User: The target is the PTS HPr component phosphorylation site from Anaerostipes, possibly a single domain of the protein.

Target sequence: MCYALIKFNSMNDVYSFIDIINQFPGDYEIIDGHHVINAKSLLNILSMNLSNPLKLILDSEHADDILRAIQPFILHE

Starting minibinder: PPSKYGFAEIPIDPEGLREAARDNADVLLEGDEQEFREAEAYLFRLTPDELELIGSLIRKFLAERRRQ

Computed backbone of the complex, before any changes:
């Protein structure tokens, strides 16, 4: 299972992420411990605690391209 | 003149935002696909500041409903 840790620091980040992820075919999931939600859904993202890092699941042939595009939101430890 | 009902371009007020947040929380829990799509369309029209506020309210209402 391939995933990336992401963090949204503002709603502008959320809008930008959604605009990017919707350019790729397929469905992607975000996990925040107890919830699994559609990464392309604004309502689902708003339902999550955005103060915490989130896990984006990238089981896709587009994973490398997506990772490159969402670099601004990648949490680097 | 009564201006009570003449406001067509009033910014989203706190009560309107709270009601919208409750509706969106209901859609998350019980909504069908069409209701979900309509809720998303509404949310995409909001400013980032409005999204921040409604998001916190949505999460509050979700937490309250899980206690019931």
């Amino acid at each position: 299972m391939c995933y990336a840790l992401i963090k949204f620091n503002s709603m502008n980040d959320v809008y930008s992420f959604i605009d990017i992820i919707n350019q790729f075919p397929g469905d992607y999931e975000i996990i925040d411990g107890h919830h699994v939600i559609n990464a392309k859904s604004l309502l689902n993202i708003l339902s999550m605690n955005l103060s915490n890092p989130l896990k984006l699941i990238l089981d896709s042939e587009h994973a490398d391209d997506i990772l490159r595009a969402i670099q601004p939101f990648i949490l680097h430890e | 003149p009564p201006s009570k009902y003449g406001f067509a371009e009033i910014p989203i007020d706190p009560e309107g935002l709270r009601e919208a947040a409750r509706d969106n929380a209901d859609v998350l829990l019980e909504g069908d696909e069409q209701e979900f799509r309509e809720a998303e369309a509404y949310l995409f029209r909001l400013t980032p500041d409005e999204l921040e506020l409604i998001g916190s309210l949505i999460r509050k209402f979700l937490a309250e409903r899980r206690r019931q």

All structures and effects here are computer predictions, with nothing measured in a lab.

Estimate whether the binder mutant F44L/I54T improves, impairs, or maintains binding.

Model: Likely improves. On binder helix 2, the smaller L44 keeps the target's Y15 and L42 but lets go of I18. Position 54, on helix 3, has no lasting target contact either way. Binder L51 and I58 gain contacts with target L46 and L43 respectively, while E40, R59 and L62 lose some. The helices may settle differently, but neither swap can be credited alone. Both enter the running best.

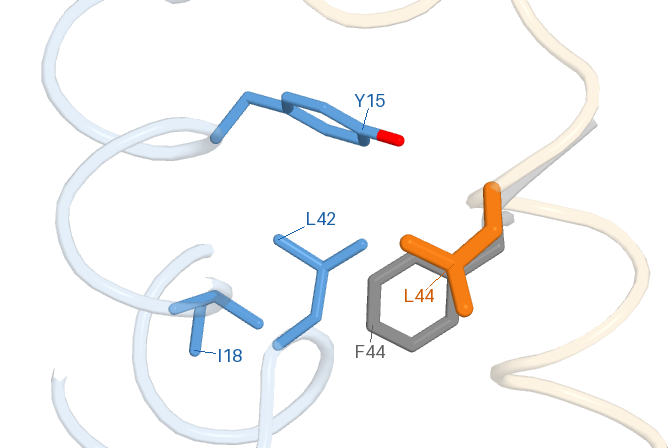
F44L beside target Y15, I18 and L42, with the old side chain gray, the new one orange and target residues blue. Each close-up shows one of several predicted models, with close polar atoms joined by dashes; a bond that most other predictions lack is treated as absent in the text.

User: Any binding penalty from L51P?

Model: Yes, a large one is predicted. L51, on binder helix 3, rests against target M11 and L46, and with proline the binder cannot be placed reliably. Proline probably disturbs both the helix and its hydrophobic packing. L51 stays.

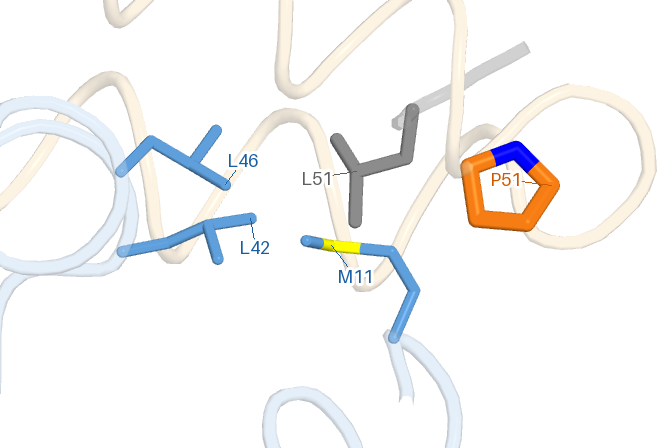
L51P overlaid on the earlier pose, near target M11, L42 and L46.

User: Thinking about E52F for the binder. Worth it?

Model: Probably not; binding is predicted to fall sharply. E52, on helix 3, touches target M11, and the mutant has no dependable binding mode. A ring might seem to suit methionine, so that contact alone doesn't explain the drop. E52 stays.

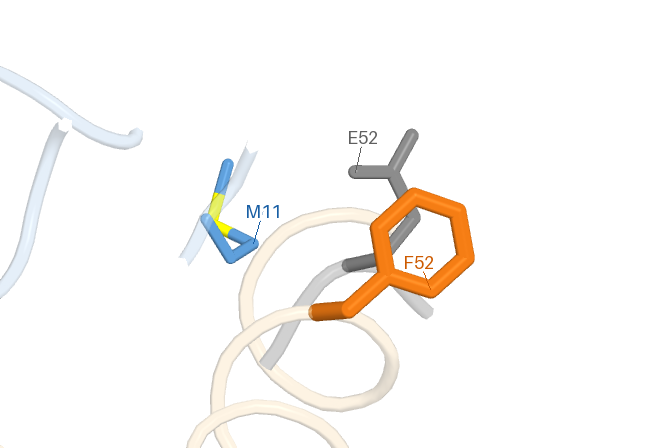
E52F next to target M11.

User: Does E40L improve, impair, or maintain binding?

Model: Likely impairs, severely. E40, on binder helix 2, hydrogen-bonds to target S41 and the backbone of target L42 and L43. A leucine side chain cannot make those bonds, which may be why no convincing complex emerges. The swap is dropped.

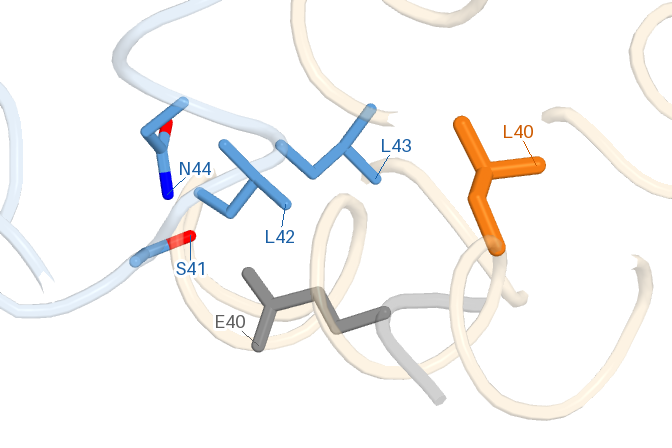
E40L overlaid on the earlier pose, near target S41, L42 and L43.

User: Any penalty from E40K/L51N?

Model: Yes, a heavy predicted penalty, with the binder's placement uncertain. Lysine cannot accept E40's hydrogen bonds around target S41, and asparagine puts a polar group where leucine meets target M11 and L46. Either could be responsible, and neither is kept.

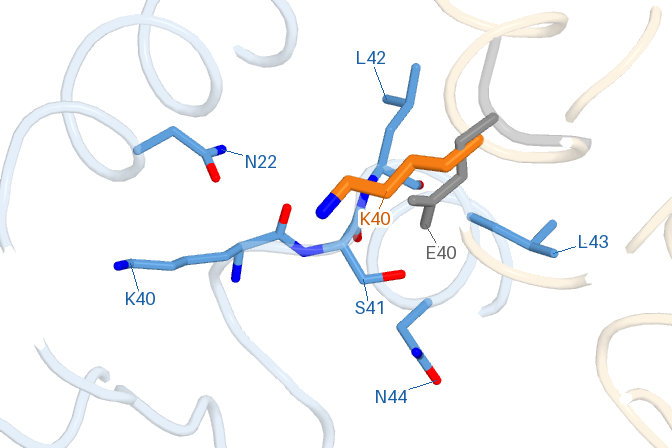
E40K overlaid on the earlier pose, near target K40, S41, L42 and L43.

User: Is N24G worth making?

Model: Probably, yes. A gain in binding is predicted. N24, on binder helix 1, lies against target L43, whereas glycine only grazes it, and binder I58 loses its contact there too. The contacts don't explain the gain, though removing a side chain may relieve crowding. G24 joins the running best.

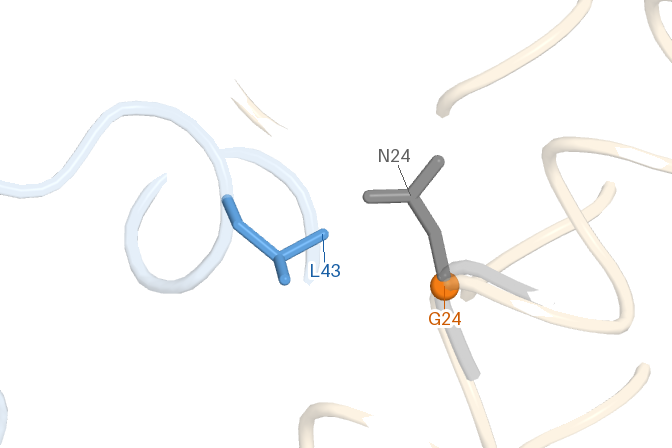
N24G beside target L43.

User: Estimate the effect of E40Y on binding.

Model: Likely impairs it greatly. Glutamate's bonds to target S41 and the adjoining backbone give way to an unresolved binding mode. Tyrosine is bulky and uncharged, presumably a poor substitute for a carboxylate. The running best stands.

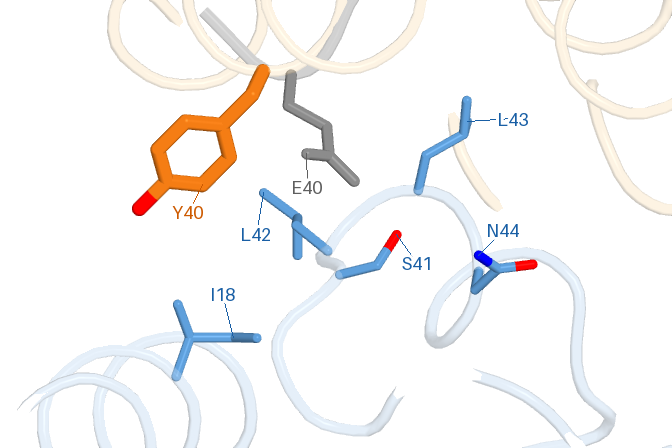
E40Y overlaid on the earlier pose, near target S41, L42 and L43.

User: Does G24I carry a binding penalty?

Model: Yes, a large one is expected. Isoleucine, like glycine, hardly reaches target L43, while binder V27, L28 and L44 lose target L43, N44 and Y15 respectively. A branched side chain here may push the helices out of position. G24 stays.

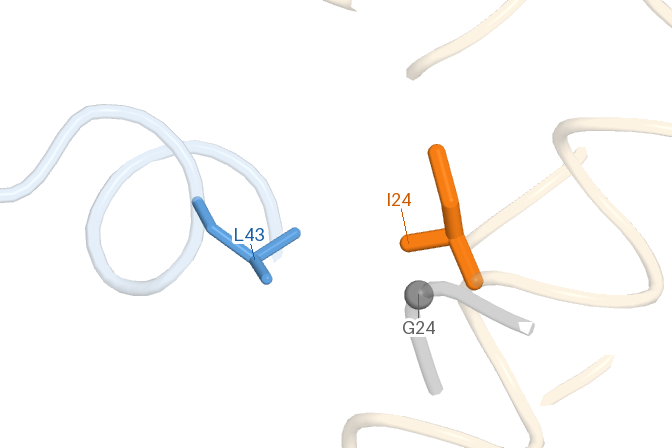
G24I beside target L43.

User: Thinking about L28N. Worth it?

Model: Probably not; predicted binding falls steeply. L28, on binder helix 1, spans target L43, N44 and S47, and the mutant finds no clear docking position. Polar asparagine probably covers that surface poorly. L28 stays.

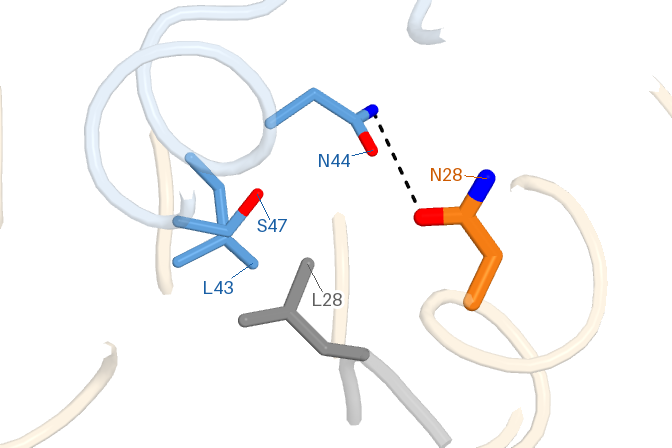
L28N with target L43, N44 and S47.

User: Would F36W improve, impair, or maintain binding?

Model: Likely impairs, by a wide margin. On binder helix 2, tryptophan keeps phenylalanine's contact with target L43 and adds N44, but binder L44 loses target Y15. The larger ring may shift the helix. F36 stays.

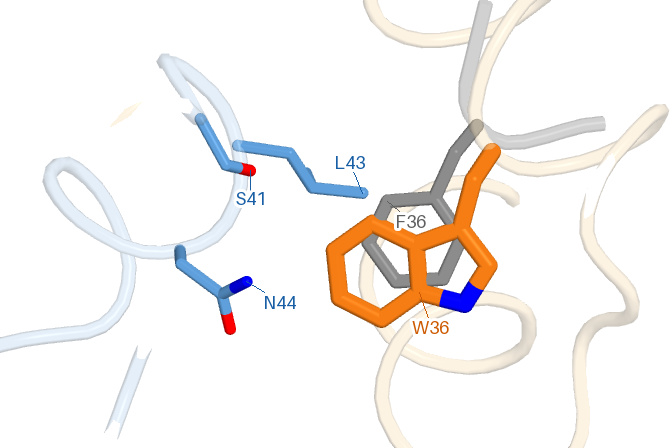
F36W with target S41, L43 and N44.

User: Any binding penalty from L51K?

Model: Yes, a severe one is predicted. Leucine meets target M11, Y15 and L46; lysine meets Y15 and L42. The backbone of binder L43 and L46 stops hydrogen-bonding to target Y15, and binder L44 loses that ring too. A charge in this hydrophobic patch seems to unsettle its surroundings. L51 stays.

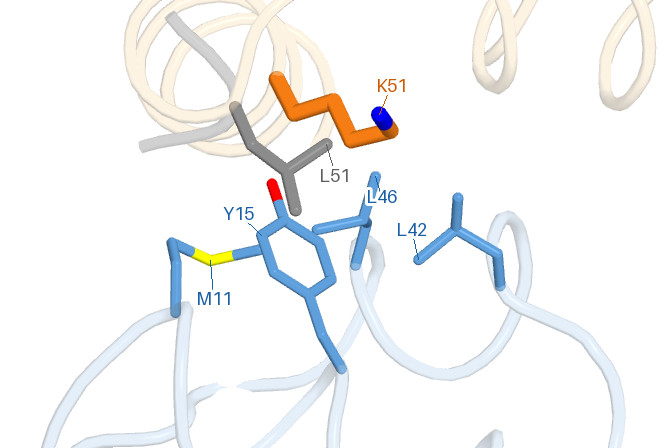
L51K among target M11, Y15, L42 and L46.

User: Would E40D be worth it?

Model: Probably, yes. Stronger binding is predicted. Aspartate keeps the bonds to target S41 and the backbone of L42 and L43, while its packing moves from target L43 to L42. Binder I58 regains target L43. The shorter acid may let the binder sit closer. D40 enters the running best.

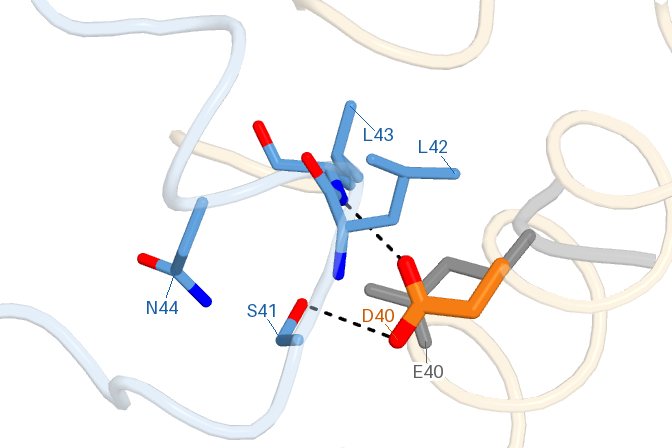
E40D with target S41, L42, L43 and N44.

User: Estimate what L51I does to binding.

Model: Likely impairs it. Isoleucine retains target M11, Y15 and L46 but loses L42, and the backbone bond from binder L43 to target Y15 disappears. The side chains are similarly hydrophobic, so shape appears to matter. L51 stays.

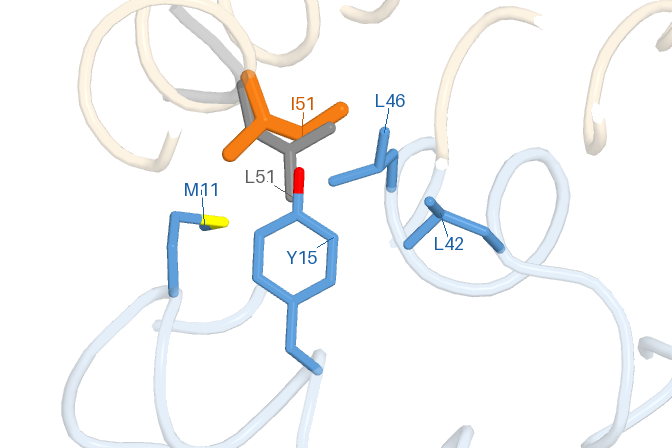
L51I among target M11, Y15, L42 and L46.

User: Is there a penalty for F36A/D40E?

Model: Yes, a large predicted one. Alanine gives up the ring's contact with target L43, which binder I58 also loses, although binder L62 gains target S47. Glutamate keeps the hydrogen bonds but undoes a favorable swap. Uncovering target L43 may add to the cost, though F36A isn't tested alone. Both are dropped.

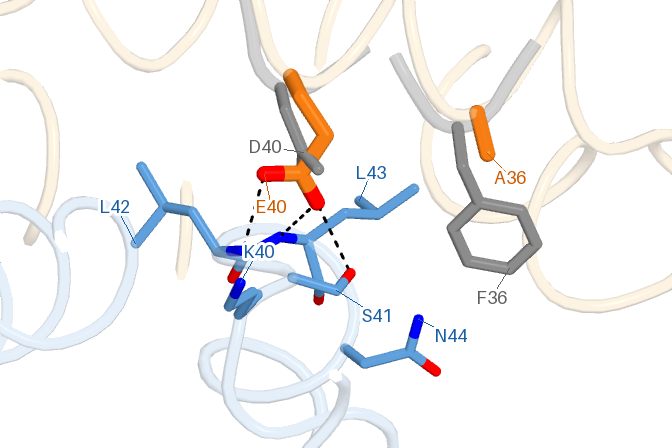
F36A/D40E with target S41, L42, L43 and N44.

User: Thinking about D23N. Worth it?

Model: Not for binding; no change is expected. Neither residue makes lasting contact with the target from this spot on helix 1, so its charge seems unimportant. The running best keeps D23.

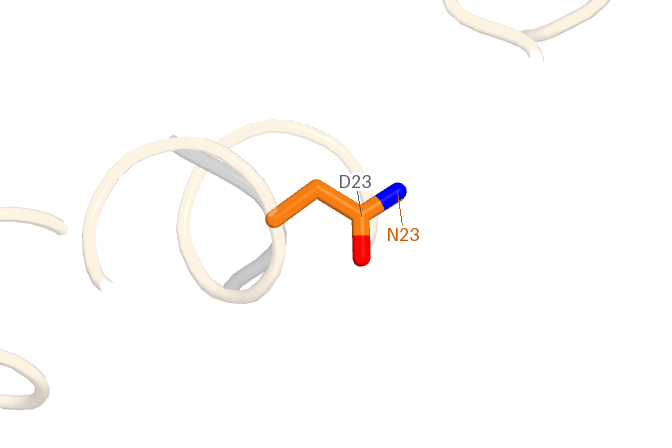
D23N, with no target residue near enough to draw.

User: Estimate whether P48F improves, impairs, or maintains binding.

Model: Likely impairs. P48, on binder helix 3, leans on target Y15, and phenylalanine reaches M11 and N12 as well. The added contacts don't account for the loss; perhaps proline's rigidity helps start the helix. P48 stays.

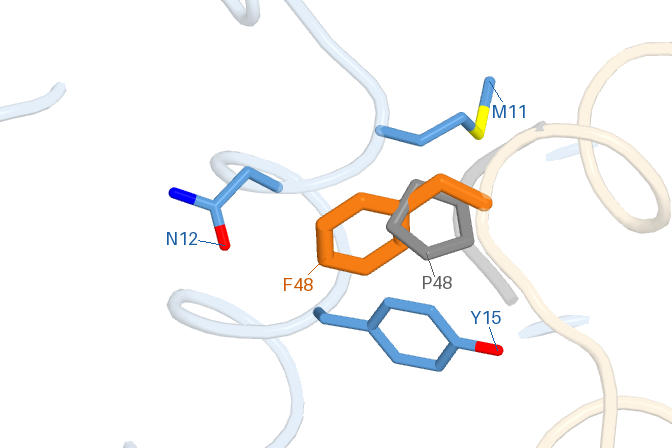
P48F with target M11, N12 and Y15.

User: Any binding penalty from Q34R/F36E?

Model: None predicted, and no bonus either. Position 34, on helix 2, has no steady partner before or after. E36 trades packing against target L43 for hydrogen bonds to target N38 and N44 and contact with S41, while binder I58 gains target L46. The new bonds may offset the lost ring. Neither swap is carried forward.

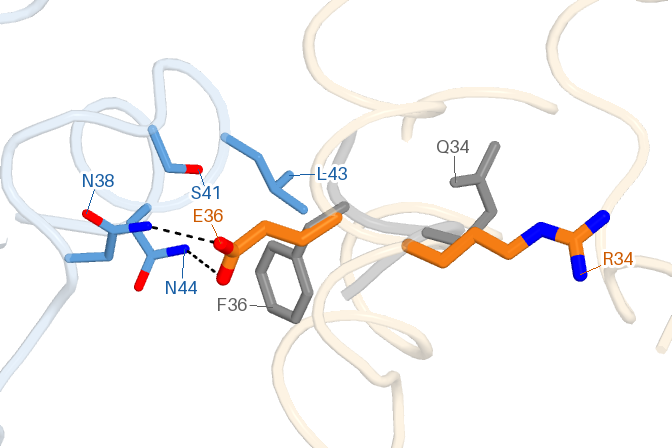
Q34R/F36E with target N38, S41, L43 and N44.

User: Is L51Y worth a try?

Model: Probably not; binding is predicted to fall a long way. Tyrosine touches the same target residues as leucine, M11, Y15, L42 and L46, but binder I58 moves from target L43 to S47. The bulky ring may displace helix 3. L51 stays.

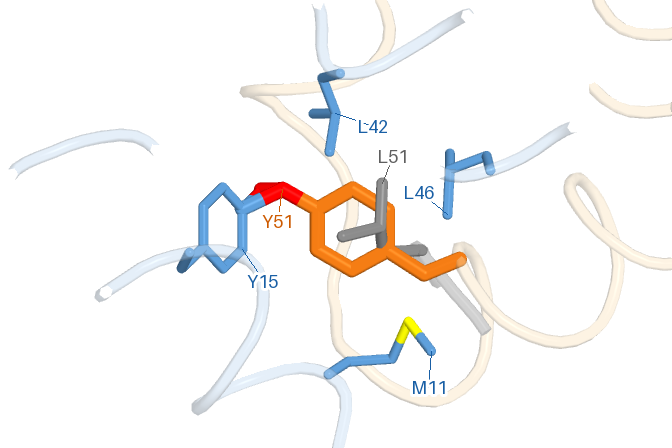
L51Y among target M11, Y15, L42 and L46.

User: Does L28F/R59T improve, impair, or maintain binding?

Model: Likely impairs. F28 keeps target N44 and S47 but exchanges L43 for I37. On binder helix 3, R59 bonds to the backbone of target L46 and touches S47, whereas the short threonine only brushes L46. Binder I58 also loses target L43. The swaps' effects can't be separated, and neither is kept.

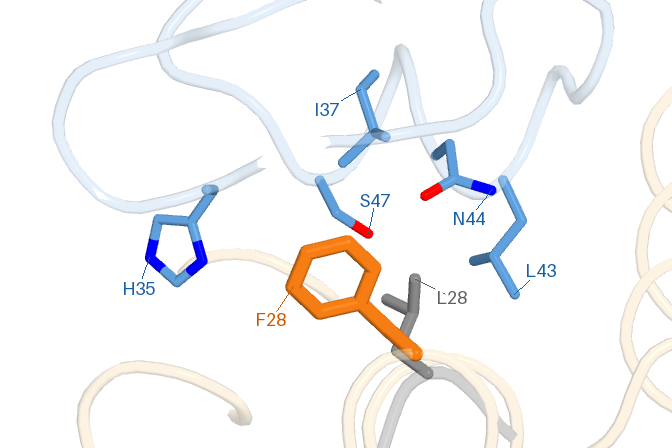
L28F with target I37, L43, N44 and S47.

User: Which design comes out best overall?

Model: N24G/E40D/F44L/I54T, which has a confidently modelled interface and is predicted to bind far better than the start.

Its sequence: PPSKYGFAEIPIDPEGLREAARDGADVLLEGDEQEFREADAYLLRLTPDELELTGSLIRKFLAERRRQ

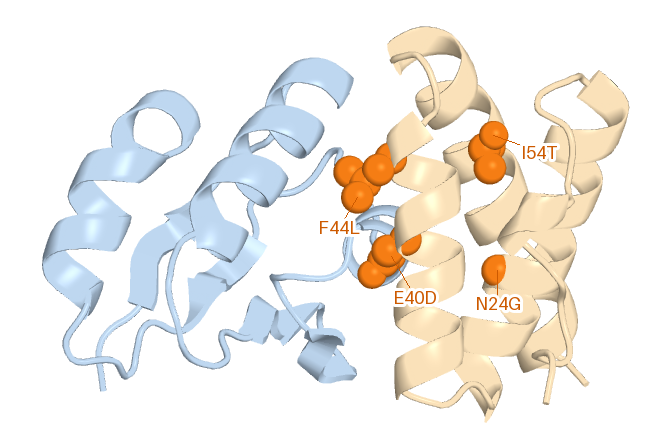
The final complex, with the target pale blue, the binder pale orange and side chains that differ from the start as orange spheres.

User: What does this target want from a binder?

Model: The predictions favor an acid at binder position 40, preferably aspartate, to bond with target S41 and the backbone of L42 and L43. They also favor leucine at 51, against target M11, Y15, L42 and L46, and at 28, across target L43, N44 and S47.

Around these, the best design holds target Y15 with L44, P48 and backbone hydrogen bonds, covers target L43 with V27, F36 and I58, and reaches the backbone of target L46 with R59. Glycine does best of the residues tried at 24, and position 36 tolerates glutamate, at least alongside Q34R.

The predictions argue against losing the acid at 40, changing leucine's shape or polarity at 51, and placing isoleucine at 24 or asparagine at 28. They also disfavor new or larger aromatic rings at 36, 48, 51 and 52, even where the ring touches more of the target.